A protein surface that mixes hydrocarbon side chains with charged groups and exposed backbone poses a double problem: a binder must cover the nonpolar parts without leaving polar groups stripped of water and unpaired. Here such a surface belongs to a VapC family toxin from a type II toxin-antitoxin system of Nevskiaceae, and the binder is a nanobody. Every structure and binding outcome below comes from computation, not experiment.

Target sequence: MAVAVVDCSAFIACTLPDERPPPALPQALARVDFVVPALWPTEVANALWVALRKGRADDITLEVARRSLRSRTIEIEPSSIDRSLGDTLALAQRHQLTVYDASYLELALRRRIPLATLDEALAAAAAKVGVARL

Starting nanobody: QVQLVESGGGLVQAGGSLRLSCAASGSTSNIELTGWYRQAPGKQRELVAAIFDGDFLYYADSVKGRFTLSRDNAKNTVYLQMNSLKPEDTAVYYCNVWDGTWYWGQGTQVTVSS

Modelled complex:
Amino acid sequence: MAVAVVDCSAFIACTLPDERPPPALPQALARVDFVVPALWPTEVANALWVALRKGRADDITLEVARRSLRSRTIEIEPSSIDRSLGDTLALAQRHQLTVYDASYLELALRRRIPLATLDEALAAAAAKVGVARL
Amino acid sequence: QVQLVESGGGLVQAGGSLRLSCAASGSTSNIELTGWYRQAPGKQRELVAAIFDGDFLYYADSVKGRFTLSRDNAKNTVYLQMNSLKPEDTAVYYCNVWDGTWYWGQGTQVTVSS
């Protein structure tokens, strides 16, 4: 099974019923195992909770999310102070990203795998450093 | 791509019954989830009922005991049997399915007169 770094924005866009992701994104996500930074599970949980509070999601949305996560392999990379203050921070400074967004880019670069994101700044940075977009 | 066609709406007197159908077609794997939502004029769309493949059924409190979901896997169709209809059930009813993303039907009007 191919692998990709999948950020929170890409996953949430396929999971919320009021989102209209690019048509190719759901199919692309179905064909890969996920590799994600340690913050990813917290980001996903928070996005779902925010959606619930705003009435954009309901119990059926949560069940969809649980089933989607249960049906695939998700590799969660441990955090590292050295990596965070080293290569990740350097990428954030060079490309004017948050450190959180840069962690997705650093992971994709280090693992030599594509990145799925709907964040335009992150996608542009990925293109500049030769990370393929999923 | 999944395409959904709702049917079975119409005008009915209070206390009457209707059966809505949600037929799915298109290039897809087995659809695991079908949901029914309704939207009355000036209100937000609300979840009415949902069926997950082999797991459980959901009904909103306002329709429990009156509405029943069933599935015909051979026809890839989910039915919503609506009994003991009340004027407050008047709405456009939409089905949706999740198959890697959400797909919605165009809706079918249900009008319940006093």
């Amino acid at each position: 099974m191919a692998v990709a770094v999948v950020d929170c924005s890409a996953f949430i866009a396929c999971t919320l019923p009021d989102e209209r992701p690019p048509p190719a994104l759901p199919q692309a996500l179905a064909r890969v195992d996920f590799v994600v930074p340690a913050l990813w599970p917290t980001e996903v949980a928070n996005a779902l909770w925010v959606a619930l509070r705003k009435g954009r999601a309901d119990d059926i949305t949560l069940e969809v999310a649980r089933r989607s996560l249960r049906s695939r392999t998700i590799e969660i990379e441990p955090s590292s102070i050295d990596r965070s203050l080293g290569d990740t921070l350097a990428l954030a400074q060079r490309h004017q990203l948050t450190v959180y967004d840069a962690s997705y880019l650093e992971l994709a670069l280090r693992r030599r795998i594509p990145l799925a994101t709907l964040d335009e700044a992150l996608a542009a940075a990925a293109a500049k450093v030769g990370v393929a977009r999923l | 791509q999944v395409q959904l066609v709702e049917s079975g709406g119409g005008l009915v007197q209070a206390g009457g019954s209707l059966r809505l159908s949600c037929a799915a077609s298109g290039s897809t794997s087995n659809i695991e989830l079908t949901g029914w939502y309704r939207q009355a004029p000036g209100k937000q769309r609300e979840l009415v009922a949902a069926i997950f493949d082999g797991d459980f059924l959901y009904y909103a409190d306002s329709v429990k005991g009156r509405f029943t979901l069933s599935r015909d896997n051979a026809k890839n169709t989910v039915y919503l049997q609506m009994n003991s209809l009340k004027p407050e059930d008047t709405a456009v009813y939409y089905c949706n399915v999740w198959d890697g993303t959400w797909y919605w039907g165009q809706g079918t009007q249900v009008t319940v007169s006093s």

Residues are numbered sequentially along each chain, not by an antibody convention. Initially, the nanobody surrounds target Ile60 with Leu33 of CDR1, framework Leu47, and Ala50, Phe52 and Tyr58 of CDR2, while framework Tyr37 hydrogen-bonds to target Asp58. Binder Trp98, Trp102 and Trp104 form hydrogen bonds to the target backbone at Cys14, Thr15 and Pro17, respectively. Each trial is compared with the working design, the best sequence so far.

Trial 1 makes Asp53Leu in CDR2, and predicted binding is much weaker. The aspartate only grazes target Arg67, yet with leucine the nanobody cannot be placed reliably on the target. So slight a contact does not explain the loss, although a negative charge near the arginine may matter.

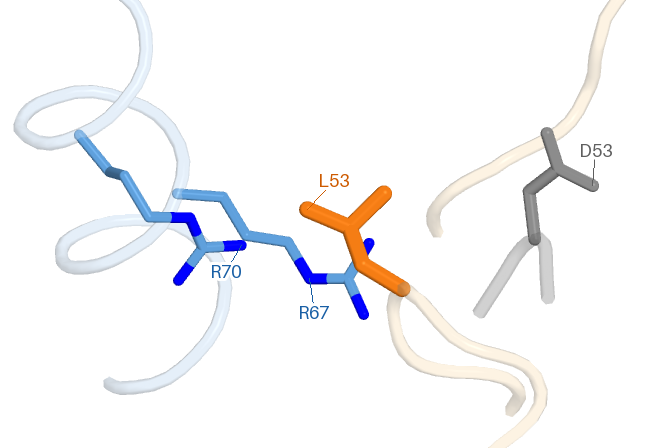
Asp53Leu is overlaid on the earlier pose near target Arg67 and Arg70, with the old side chain gray, the new one orange and target residues blue. Throughout, dashed lines are the polar contacts of just the one model drawn; the description keeps to bonds found in a majority of the models.

In trial 2, Glu32Leu in CDR1 is predicted to be helpful. Glutamate hardly reaches target Arg67, whereas leucine rests against it, and binder Leu47 gains contact with target Asp58. Arginine has a hydrocarbon stem beneath its charged tip, which plausibly suits a nonpolar neighbor. The mutation joins the working design.

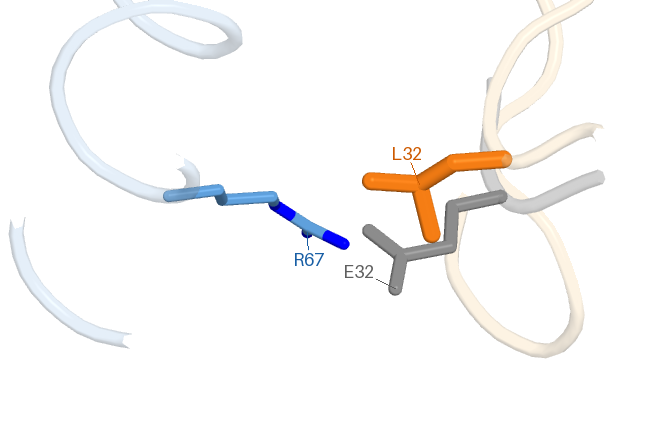
Glu32Leu is shown beside target Arg67.

Trial 3 combines Leu33Phe/Trp102Asp, in CDR1 and CDR3, and the variant is predicted to bind far worse. Previously, Leu33 touches target Ile60, while Trp102 bonds to the backbone of target Thr15 and covers Pro17 and Val64. Afterward, no dependable binding arrangement emerges. Aspartate cannot replace an indole's broad face or hydrogen-bond donor, and phenylalanine may crowd its site, but their effects cannot be separated.

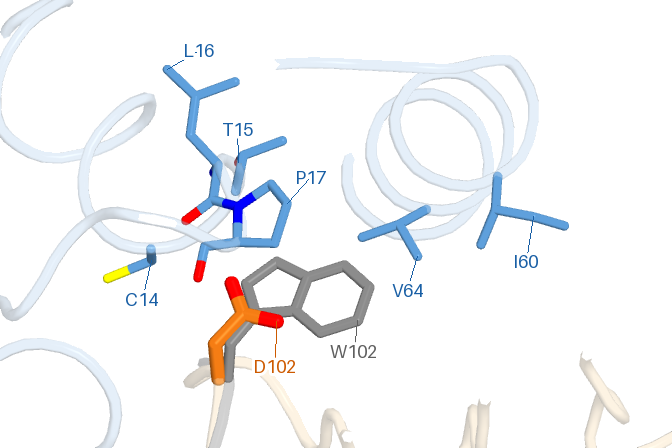
Trp102Asp is overlaid on the earlier pose among target Cys14, Thr15, Leu16, Pro17, Ile60 and Val64.

With Gly100Leu in CDR3, trial 4 gives weaker predicted binding. Glycine skims target Cys14 and Pro26; leucine lies against Pro26, Gln27 and Ala30, and binder Phe52 also reaches target Val64. These added contacts do not account for the decline. Perhaps the loop needs a backbone shape that glycine adopts more easily.

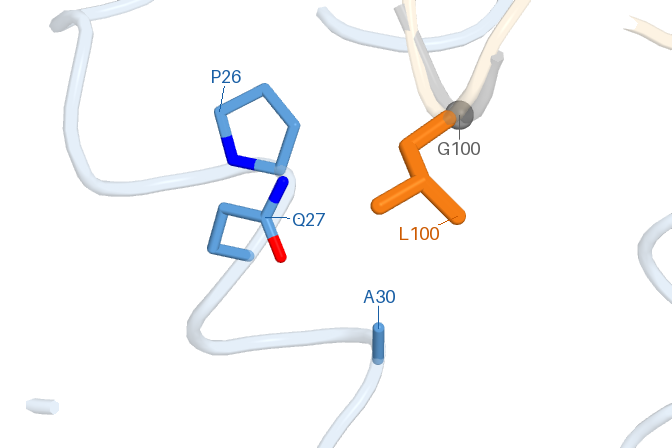
Gly100Leu appears with target Pro26, Gln27 and Ala30.

Trial 5 pairs Asp55Gln/Thr101Ser, in CDR2 and CDR3, and is predicted to be harmful. Asp55 forms a salt bridge with target Arg67, while neutral glutamine makes no lasting contact. Serine, lacking threonine's methyl group, keeps little of the packing against target Pro26. Binder Tyr58 also loses contact with target Ile60. Either mutation could be responsible.

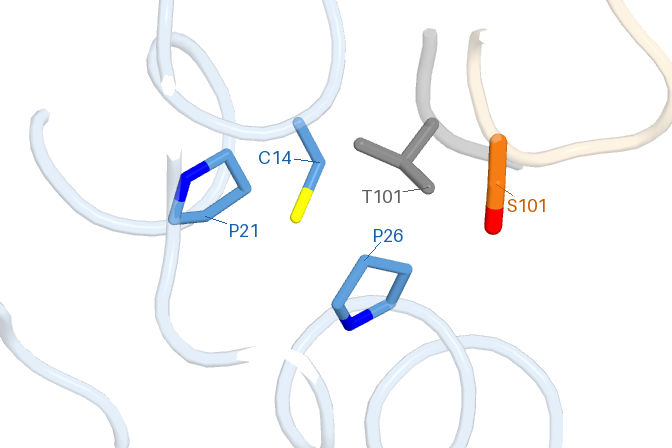
Thr101Ser is shown with target Cys14, Pro21 and Pro26.

Trial 6 introduces Thr101Leu alone, and predicted binding is much weaker. Both side chains meet target Pro26, so the contacts leave the result unexplained. The compact, beta-branched shape of threonine, or its hydroxyl, may support the loop.

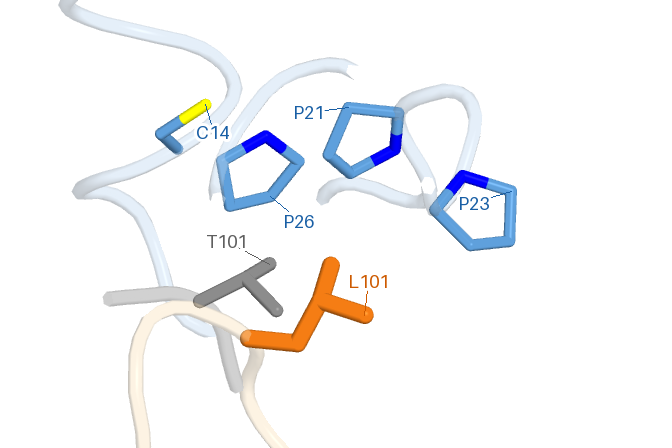
Thr101Leu appears beside target Cys14, Pro21, Pro23 and Pro26.

The Leu32Tyr variant of trial 7 is predicted to bind worse. Leucine's contact with target Arg67 disappears, and tyrosine finds no consistent partner. Its long, rigid ring probably fits this CDR1 position less well.

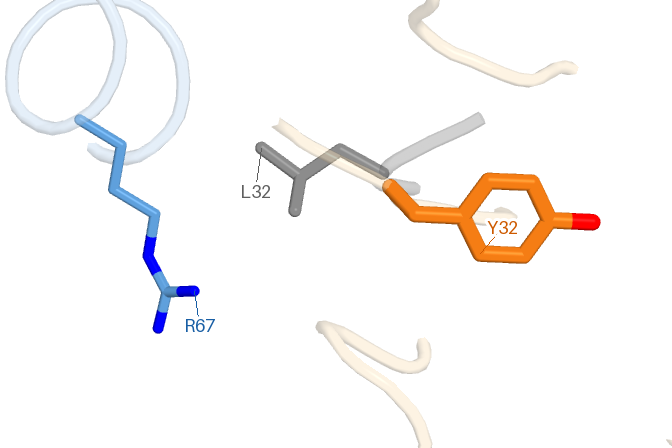
Leu32Tyr is drawn with target Arg67.

Trial 8 changes neighbors in CDR3 with Gly100Met/Thr101Leu, and predicted binding is weaker. Methionine reaches target Gln27 in place of glycine's glancing contacts, and leucine extends the contact with target Pro26 to Pro21 and Pro23. However, binder Trp98 and Trp104 lose their packing against target Ser68 and Pro17, respectively, suggesting that the added bulk shifts the loop. The working design still carries only Glu32Leu.

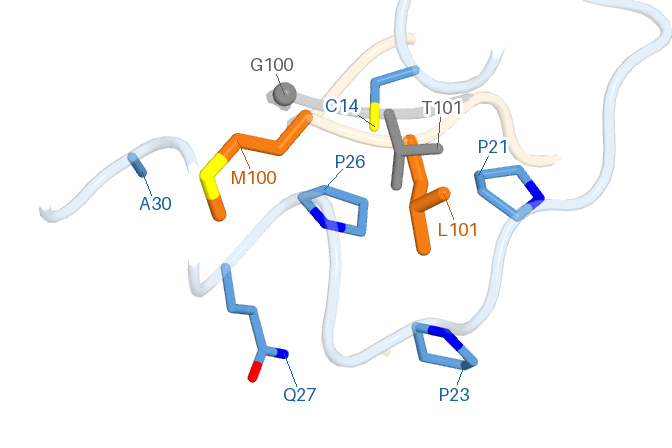
Gly100Met/Thr101Leu is shown among target Cys14, Pro21, Pro23, Pro26, Gln27 and Ala30.

Trial 9 makes Gly54Asp/Tyr58His in CDR2, and predicted binding is stronger. Where glycine has no regular partner, Asp54 forms a salt bridge with target Arg67, and binder Asp53 now forms one too. Histidine retains tyrosine's contact with target Ile60. Better charge pairing is a reasonable explanation, though neither mutation is tested alone. Both are carried forward.

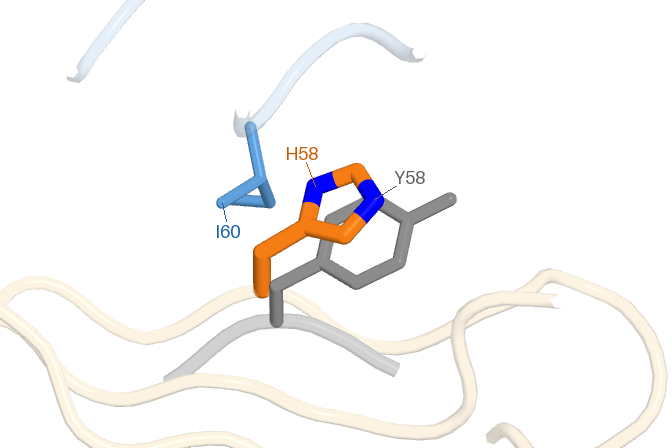
Tyr58His is shown beside target Ile60.

In trial 10, Trp98His in CDR3 is predicted to be harmless but brings no clear gain. Histidine also has a ring NH, and it preserves the hydrogen bond to the backbone of target Cys14 and the contact with Val64, though not that with Ser68. Elsewhere, binder Leu32 gains target Val64, while binder Leu33, Leu47 and Trp102 lose target Ile60, Asp58 and Leu16, respectively. The hydrogen bond may matter more than ring size. The working design keeps tryptophan.

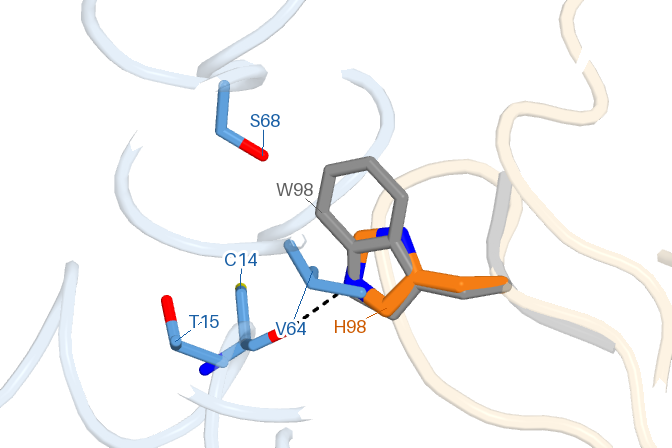
Trp98His appears with target Cys14, Thr15, Val64 and Ser68.

Leu32Ile, in trial 11, leaves predicted binding essentially unchanged. Isoleucine only brushes target Arg67, so leucine's closer packing is unlikely to be its whole advantage. Taken with glutamate and tyrosine, the result suggests a preference for a medium-sized aliphatic side chain. Leucine stays.

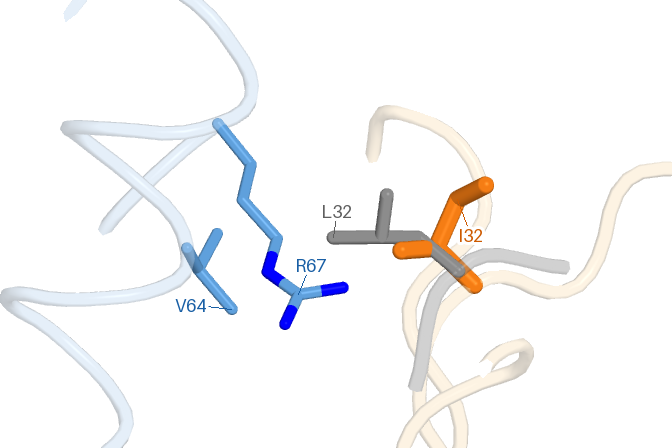
Leu32Ile is drawn near target Val64 and Arg67.

Trial 12 introduces Trp98Phe/Thr101Asp in CDR3, and the variant is predicted to bind far worse. Phenylalanine still meets target Val64 but loses Ser68 and has no donor for the Cys14 backbone. Aspartate retains threonine's contact with target Pro26, placing a charge against a nonpolar ring, and binder Trp104 no longer packs against target Pro17. The tolerance of histidine points toward the missing hydrogen bond, but position 101 is also sensitive, so the cause remains uncertain.

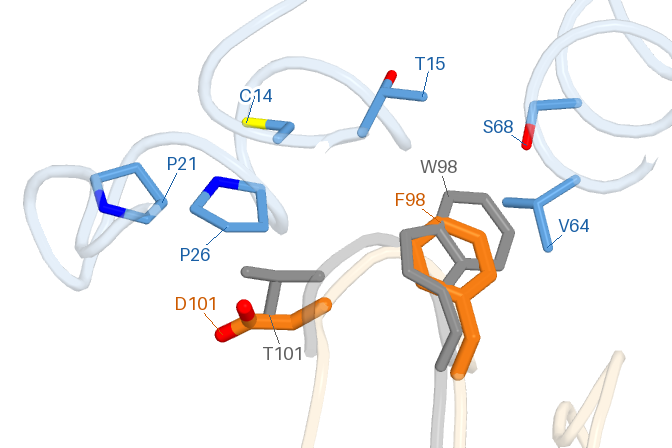
Trp98Phe/Thr101Asp is shown with target Cys14, Thr15, Pro21, Pro26, Val64 and Ser68.

Trial 13 shortens a CDR1 side chain with Leu33Val, and this variant is predicted to bind better. Leucine rests on target Ile60, whereas valine only grazes Ile60 and Val64. Meanwhile, binder Leu32 gains contact with target Val64. The smaller residue may let its neighbors settle more comfortably, although that same contact appears in trial 10 without a net benefit. Valine enters the working design.

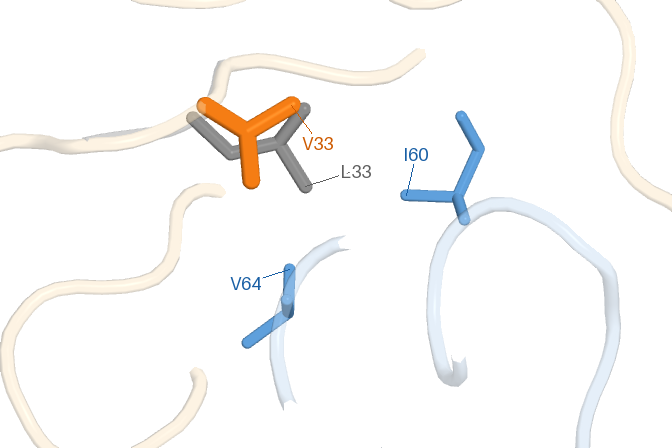
Leu33Val appears beside target Ile60 and Val64.

Trial 14 combines Asn30Gly/Trp98His, in CDR1 and CDR3, and predicted binding is about the same. Neither residue at position 30 engages the target consistently. Histidine again gives up target Ser68 while holding Val64 and the Cys14 backbone, consistent with the value of a ring donor. Neither mutation is retained.

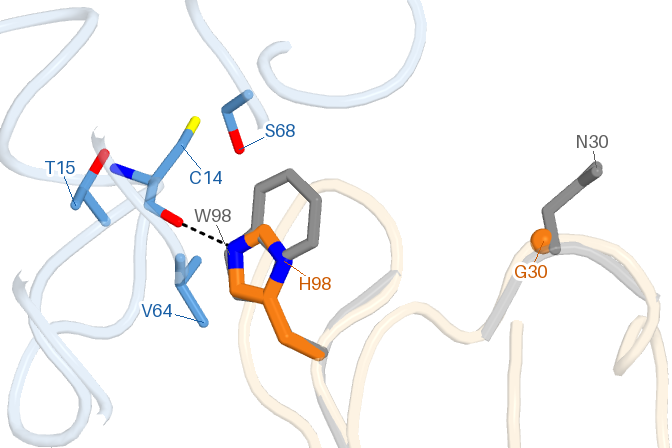
Asn30Gly/Trp98His is drawn with target Cys14, Thr15, Val64 and Ser68.

In trial 15, Phe52Val in CDR2 is predicted to be harmful. Phenylalanine spans target Ile60, Glu63, Val64 and Arg67; valine no longer reaches Val64. Binder Leu32 also loses that residue, and binder Asp54 loses its salbridge partner, target Arg67. New packing of binder Tyr37 against target Asp58, and hydrogen bonds from binder Gln44 to the backbone of target Lys54 and Gly55, do not compensate. The ring probably helps position the groups around it, and it is kept.

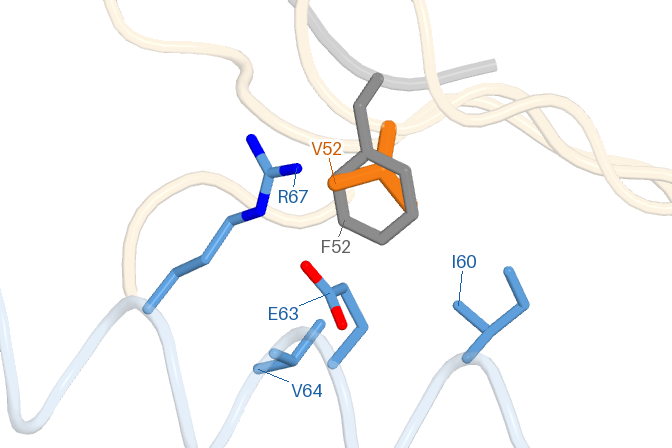
Phe52Val is shown among target Ile60, Glu63, Val64 and Arg67.

The best design overall carries Glu32Leu/Leu33Val/Gly54Asp/Tyr58His. It is predicted to bind far better than the starting nanobody, and its interface is modelled with confidence.

Final nanobody: QVQLVESGGGLVQAGGSLRLSCAASGSTSNILVTGWYRQAPGKQRELVAAIFDDDFLHYADSVKGRFTLSRDNAKNTVYLQMNSLKPEDTAVYYCNVWDGTWYWGQGTQVTVSS

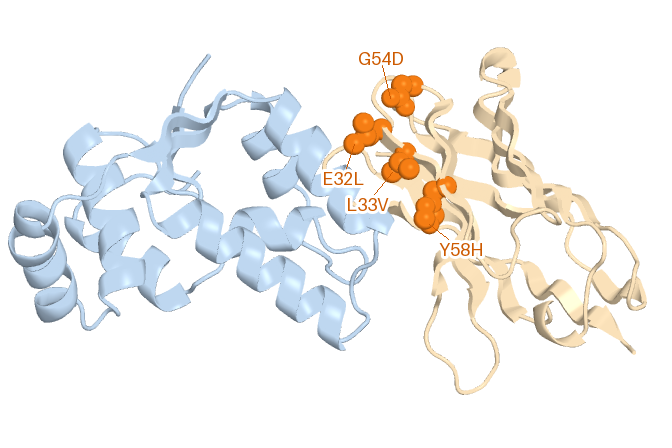
The final complex shows the target in pale blue and the binder in pale orange, with side chains that differ from the start as orange spheres.

Against this target, the predictions favor nonpolar cover over Ile60 and Val64, with negative charge beside Arg67. On the binder, that means an aromatic ring at 52, leucine or isoleucine at 32, compact valine at 33, and aspartates at 53 and 54. Binder Leu47, Ala50 and His58 complete the cover of target Ile60, while binder Tyr37 hydrogen-bonds to target Asp58. The target's exposed backbone is served by rings that donate hydrogen bonds: tryptophan or histidine at binder position 98, and tryptophans at 102 and 104. The predictions also favor keeping binder Gly100 and Thr101. They disfavor added bulk at those two positions, tyrosine at 32, valine at 52 and leucine at 53. Less certainly, because the evidence comes from paired mutations, they disfavor removing binder Asp55 or the donors at 98 and 102.